# Mutating a minibinder against molybdopterin synthase

A tyrosine sits in a loop of the target, just after a run of three acidic residues, and two helices of a 94-residue minibinder gather around it. The target is the catalytic subunit of molybdopterin synthase from Methanobacteriales.

Target sequence: MVIKIVEKDDEYYEIQDLVDSLKKDKKIDESGAIFTFEGFVRGTEKSNEGEKIVDKMILTTPNKEKAQKDLEKIAESVKIKYGIFRVAIIHFIGEFYTGDPLFLTAVLGPHRNETLDALKEVIERTKFDVEFKKEEISSTGTKIIMAGG

Starting binder: GESLSDLSEEEEERFQAVKKIVFKMLREIVKELEESGALNMSFEEVEEYLYREVAKRMKENGNLPYDDVLDIVDRLVYVLALRYIRRMERRRRQ

Folding the sequences together gives this model.
């Protein structure tokens, strides 16, 4: 199964792992598109007067089991809604520095239009529907952001 | 009999299991390097160190059960050396 919340320091995945898994799907003969997305940590944030340096980001979840179930629910819902064949999701938690992968997803479908739409919804729903607690440490201090719900 | 997709799934599980073992070895090596107080290593010096140390641990643990284990090692050494260098650069700025 390729839907997981992963401690960044315990396991490593990259986009090619997801693509390789999707191409082994039973529906490969009916498939014609894979779209992928990697979210990674930016080293800067914009302000009114320029860019600020982000030194480190810490991401946690208060309930890993619930977050896991929420990702699975998103994946299944998207498969049904768009008629695509498989969704792969790896979401990292832990301590991050510039360029570290945060969120990997890939979608396998029959044609490009519905497969791309499916990818977009996976990204948006993971960002807003899954509960994460984000702490950014920057040159101007620490900012705490709660996400999901 | 198993189907082709079942055999492919089993190979994927073995690949990920080997990757997890190698990743854990390298994480331990990085922790030891951080605790040693070593500073000012280049990216290439860190890569060479990680590669050498993981090769020792792999030999001590015997052969890992996967044909392309060296490809996994090469990739993970790169990834973890990059993470280490980025972390050390941030420490030097503080």
């Amino acid at each position: 199964m390729v839907i997981k919340i992963v401690e960044k320091d315990d396991e490593y995945y990259e986009i090619q792992d997801l693509v390789d898994s999707l191409k082994k799907d039973k529906k490969i003969d009916e498939s014609g598109a894979i779209f992928t997305f990697e979210g990674f940590v930016r080293g800067t944030e914009k302000s009114n007067e320029g860019e600020k340096i982000v030194d480190k980001m810490i991401l946690t979840t208060p309930n890993k089991e619930k977050a896991q179930k929420d990702l699975e629910k998103i994946a299944e819902s998207v498969k049904i809604k768009y008629g695509i064949f498989r969704v792969a999701i790896i979401h990292f938690i832990g301590e991050f520095y510039t360029g570290d992968p945060l969120f990997l997803t890939a979608v396998l479908g029959p044609h490009r239009n519905e497969t791309l739409d499916a990818l977009k919804e996976v990204i948006e729903r993971t960002k807003f529907d899954v509960e994460f607690k984000k702490e950014e440490i920057s040159s101007t201090g620490t900012k705490i952001i709660m996400a999901g719900g | 009999g198993e189907s082709l997709s079942d055999l492919s799934e089993e190979e994927e599980e073995r690949f990920q299991a080997v990757k997890k073992i190698v990743f854990k070895m390298l994480r331990e090596i990085v922790k030891e390097l951080e605790e040693s107080g070593a500073l000012n290593m280049s990216f290439e010096e860190v890569e060479e160190y990680l590669y050498r140390e993981v090769a020792k641990r792999m030999k001590e643990n015997g052969n890992l059960p996967y044909d392309d284990v060296l490809d996994i090692v090469d990739r993970l050494v790169y990834v973890l050396a990059l993470r280490y260098i980025r972390r050390m650069e941030r420490r030097r700025r503080q």

Every structure and binding effect here is computed, not measured. Each mutant is made from the best design so far, the parent sequence, and compared with it.

## K20R

If we introduce K20R, predicted binding holds steady. The binder's Lys20, in helix 1, rests against the target's Glu11, and arginine does the same with the same charge. The parent sequence stays.

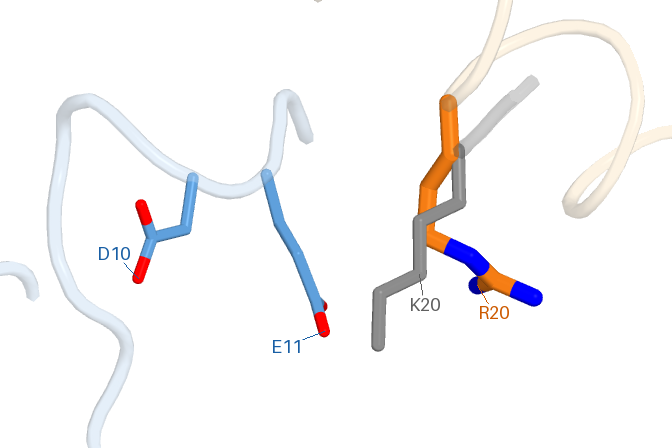
K20R beside the target's Asp10 and Glu11, with the old side chain gray, the new one orange and target residues blue. Only one of the repeated predictions is pictured each time, with dashes for its possible hydrogen bonds; the description keeps to bonds found in a majority of the models.

## R27A and R90N

Given R27A and R90N, the mutant is expected to roughly equal the parent sequence. In helix 1, alanine gives up Arg27's salt bridge and other contacts with the target's Asp9. In helix 3, Arg90 hydrogen-bonds to the target's Thr98 and Val54 backbone, whereas asparagine bonds to the Asp55 backbone. The contacts don't explain why these losses cost so little. Neither mutation is kept.

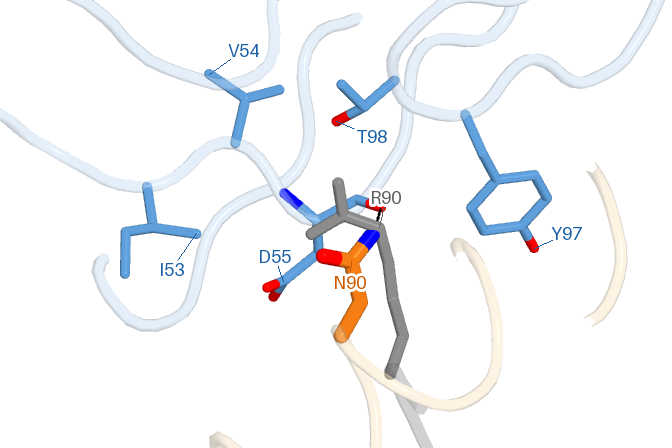
R90N with the target's Val54, Asp55, Tyr97 and Thr98.

## K19R

Per the model, binding after K19R moves sharply upward. Lys19, in helix 1, hydrogen-bonds to the backbone of the target's Tyr12 and forms a salt bridge with Asp17. Arginine lies against Tyr12 and pairs with both Glu14 and Asp17. Its broad, flat, charged tip probably suits this mix of aromatic and acidic neighbors, although contacts also shift elsewhere. This mutant becomes the parent sequence.

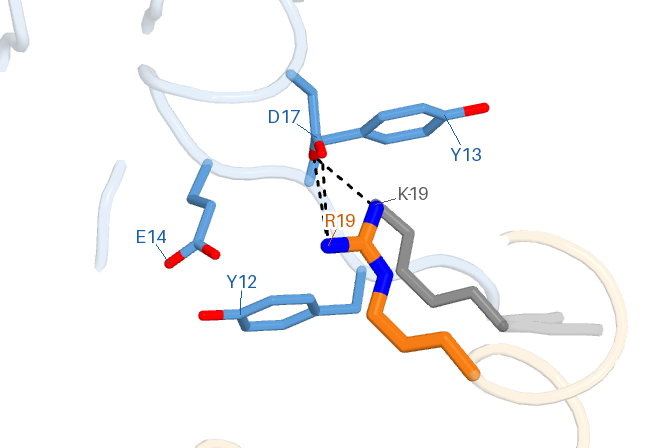
K19R with the target's Tyr12, Tyr13, Glu14 and Asp17.

## K24R

K24R leaves the design an equally good binder in the prediction. The binder's Lys24, in helix 1, has no lasting contact with the target, while arginine reaches the backbone of the target's Asp10. That hydrogen bond may be worth little more than the bonds to water it replaces. Lysine stays.

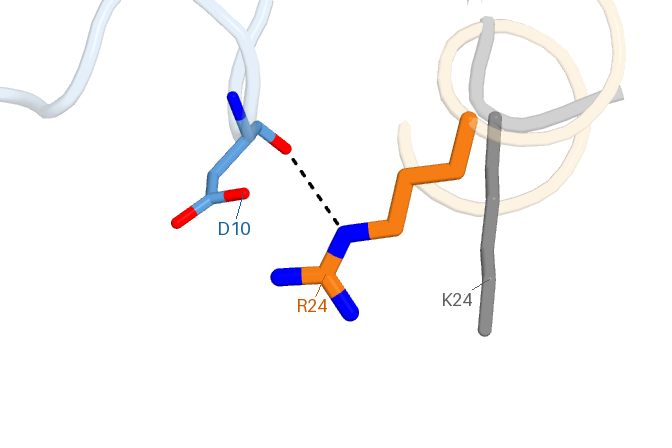
K24R beside the target's Asp10.

## K20P

K20P weakens predicted binding. In this parent sequence, Lys20 only grazes the target's Asp10, so little direct contact is at stake, and proline finds no partner. The likelier problem is the backbone: proline lacks the amide hydrogen a helix needs, and here it sits right beside the binder's Arg19. The mutation is dropped.

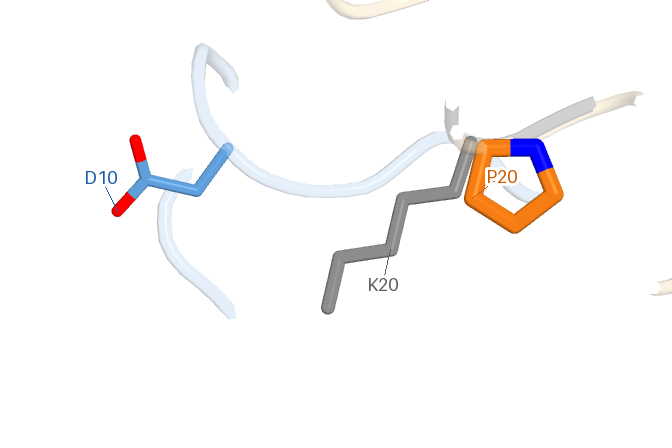
K20P beside the target's Asp10.

## R19Y

If R19Y is introduced, binding is expected to weaken greatly. Arg19 lies against the target's Tyr12 and pairs with Glu14 and Asp17. With tyrosine there, the binder cannot be placed reliably on the target, so we have no new contacts to read. Losing the positive charge is a plausible cause, and arginine stays.

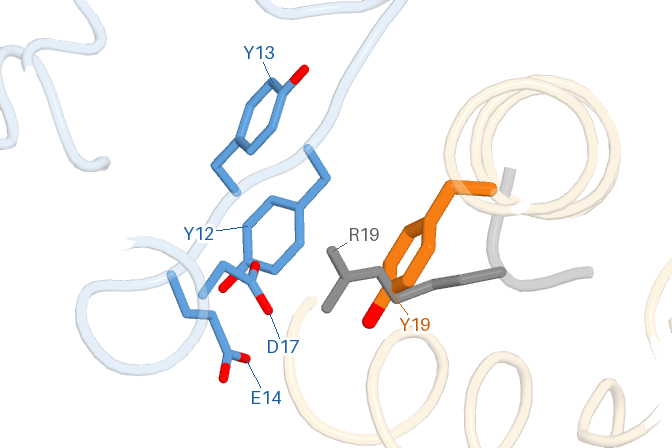
R19Y with the target's Tyr12, Tyr13, Glu14 and Asp17.

## R19Q and Q94E

If we introduce R19Q and Q94E, we see much looser modelled binding. Gln19 touches the target's Tyr12 and bonds to its backbone, but a neutral amide cannot replace arginine's salt bridges. At the binder's C-terminus, Gln94 hydrogen-bonds to the target's Asp55, whereas glutamate puts a negative charge beside that acid. Both changes look electrostatically unfavorable, and this mutant cannot divide the blame. Neither is kept.

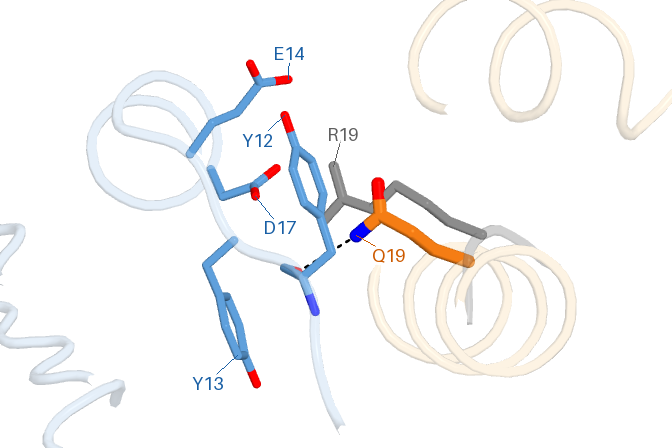
R19Q with the target's Tyr12, Tyr13, Glu14 and Asp17.

## R27V and R90Y

Given R27V and R90Y, the mutant is expected to bind about as well as the parent sequence. Val27 still touches the target's Asp9 but loses the hydrogen bond to its backbone. Tyr90 trades arginine's hydrogen bonds to the target's Gly43, Val54 and Thr98 for packing against Asp55, Lys56 and Tyr97. The binder shifts on the target and salt bridges rearrange, so gains and losses may cancel. The parent sequence is unchanged.

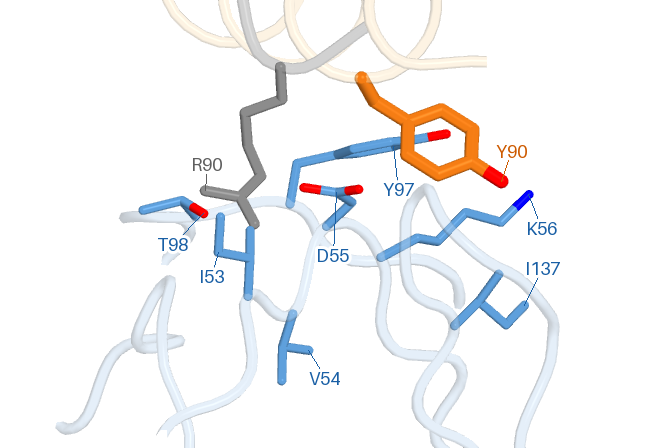
R90Y with the target's Val54, Asp55, Lys56, Tyr97 and Thr98.

## E12G

Per the model, binding after E12G moves neither up nor down. The binder's Glu12, in helix 1, forms a salt bridge with the target's Lys24, which glycine cannot make. The binder's Arg19 also lets go of the target's Glu14, while helix 3 picks up some packing. Neither salt bridge appears essential, but the mutation is not carried forward.

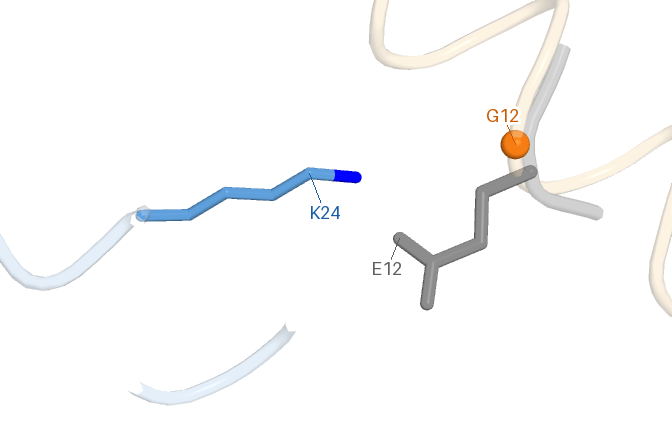
E12G beside the target's Lys24.

## L4R and F23Y

Together, L4R and F23Y leave the design a stronger predicted binder. Leu4, in the binder's N-terminal loop, has no stable partner, whereas arginine forms salt bridges with the target's Asp17 and Asp20. In helix 1, Phe23 lies along the target's loop from Asp9 to Tyr12. Tyrosine keeps most of that packing and adds a hydrogen bond to the backbone of the target's Lys8. Either mutation or both could account for the gain, and both enter the parent sequence.

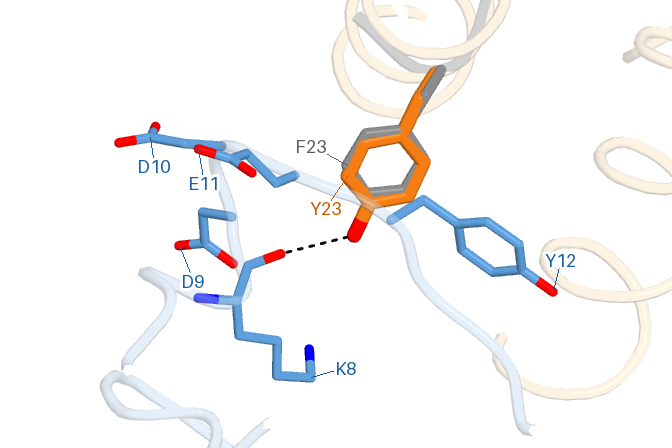
F23Y along the target's loop from Lys8 to Tyr12.

## K24R in the new parent sequence

K24R has no appreciable effect on predicted binding here either. The binder's Lys24 is still without a partner, and arginine again bonds to the backbone of the target's Asp10. An extra hydrogen bond need not mean extra affinity, and lysine stays.

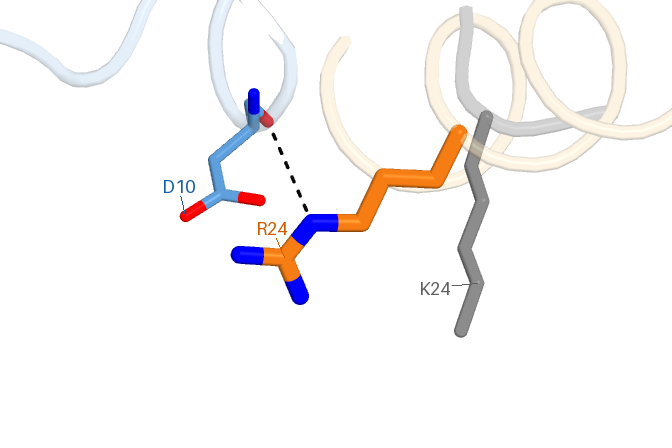
K24R next to the target's Asp10.

## Y23N

If Y23N is introduced, binding is predicted to fall steeply. Tyr23 bonds to the backbone of the target's Lys8 and covers Asp10, Glu11 and Tyr12, while the asparagine mutant yields no trustworthy bound structure. Asparagine can make hydrogen bonds, but it is probably too small to replace a ring spread across this loop. Tyrosine is retained.

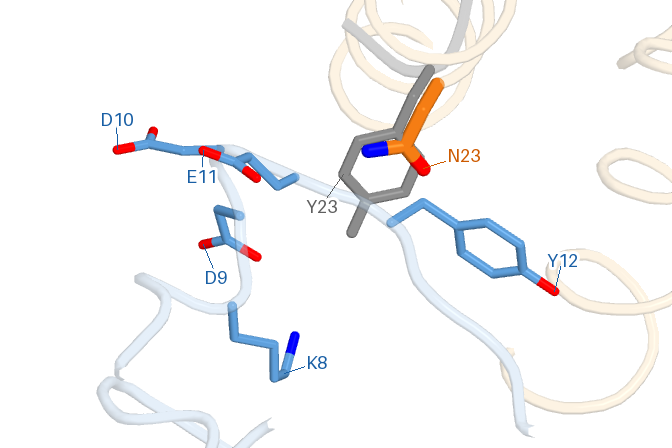
Y23N along the target's loop from Lys8 to Tyr12.

## R27V

If we introduce R27V alone, we see tighter modelled binding. In this parent sequence, Arg27 forms a salt bridge and a backbone hydrogen bond with the target's Asp9, but it also sits near the target's positive Lys8. Valine simply rests against Asp9, and the binder's Lys31 takes over the salt bridge.

Relief of repulsion may explain the gain. The earlier valine and alanine mutants showed no such benefit, but both also changed position 90, and their parent sequences lacked this close approach to Lys8. R27V is carried forward.

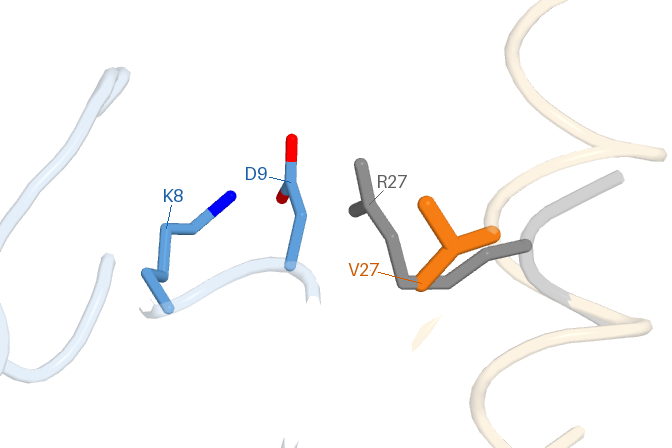
R27V with the target's Lys8 and Asp9.

## L76M

Given L76M, the mutant is expected to fall short of the parent sequence. Leu76, in helix 3, presses against the target's Tyr12, and so does methionine, so the contacts don't explain the loss. Branched leucine may fit there better than a more flexible chain. Leucine stays.

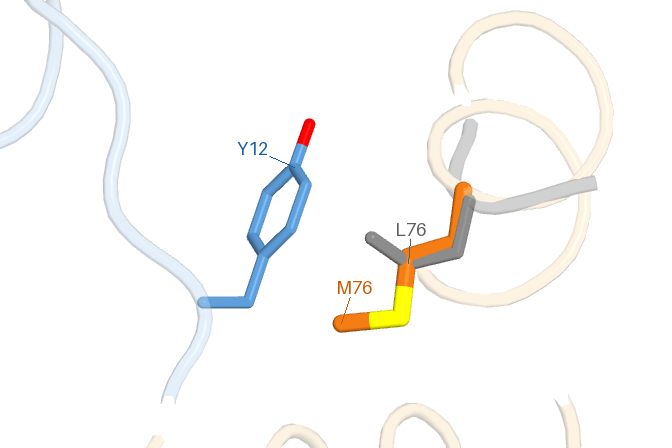
L76M beside the target's Tyr12.

## R52K

Per the model, binding after R52K stays about level. Position 52 lies in the binder's helix 2, where neither arginine nor lysine engages the target, and the swap preserves the charge. It is not kept.

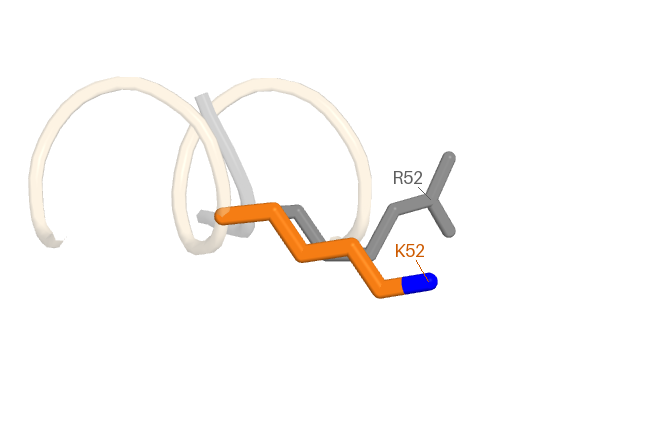
R52K, with no target residue near enough to draw.

## What this target wants from a binder

The best design carries L4R, K19R, F23Y and R27V. It is predicted to bind far better than the starting binder, and its interface is modelled with confidence.

Final binder: GESRSDLSEEEEERFQAVRKIVYKMLVEIVKELEESGALNMSFEEVEEYLYREVAKRMKENGNLPYDDVLDIVDRLVYVLALRYIRRMERRRRQ

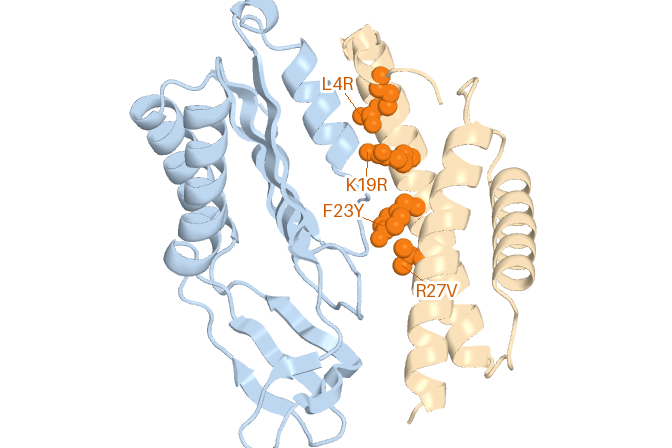
The final complex, with the target pale blue, the binder pale orange and side chains that differ from the start as orange spheres.

The predictions favor a binder that surrounds the target's Tyr12 and offers positive charge to the nearby acids. Binder position 19 is the clearest case: arginine, touching Tyr12 and pairing with Asp17, does far better than lysine or tyrosine. Position 23 favors an aromatic ring along the target's loop, and tyrosine there improves predicted binding when it arrives with arginine at position 4. In that setting, position 27 favors compact valine, leaving the binder's Lys31 to pair with the target's Asp9.

On helix 3, leucine is preferred to methionine at position 76, where it joins Val79 against the target's Tyr12. The binder's Arg75 and Arg83 pair with the target's Glu14 and Asp100, though neither is tested by mutation. Its Arg90 is well connected, yet can be replaced at little predicted cost when position 27 changes too.

The predictions argue against losing the charge at position 19, exchanging the ring at 23 for a small polar side chain, or putting proline at 20 in helix 1. More tentatively, they favor keeping positive charge at position 27 away from the target's Lys8, and negative charge at 94 away from its Asp55.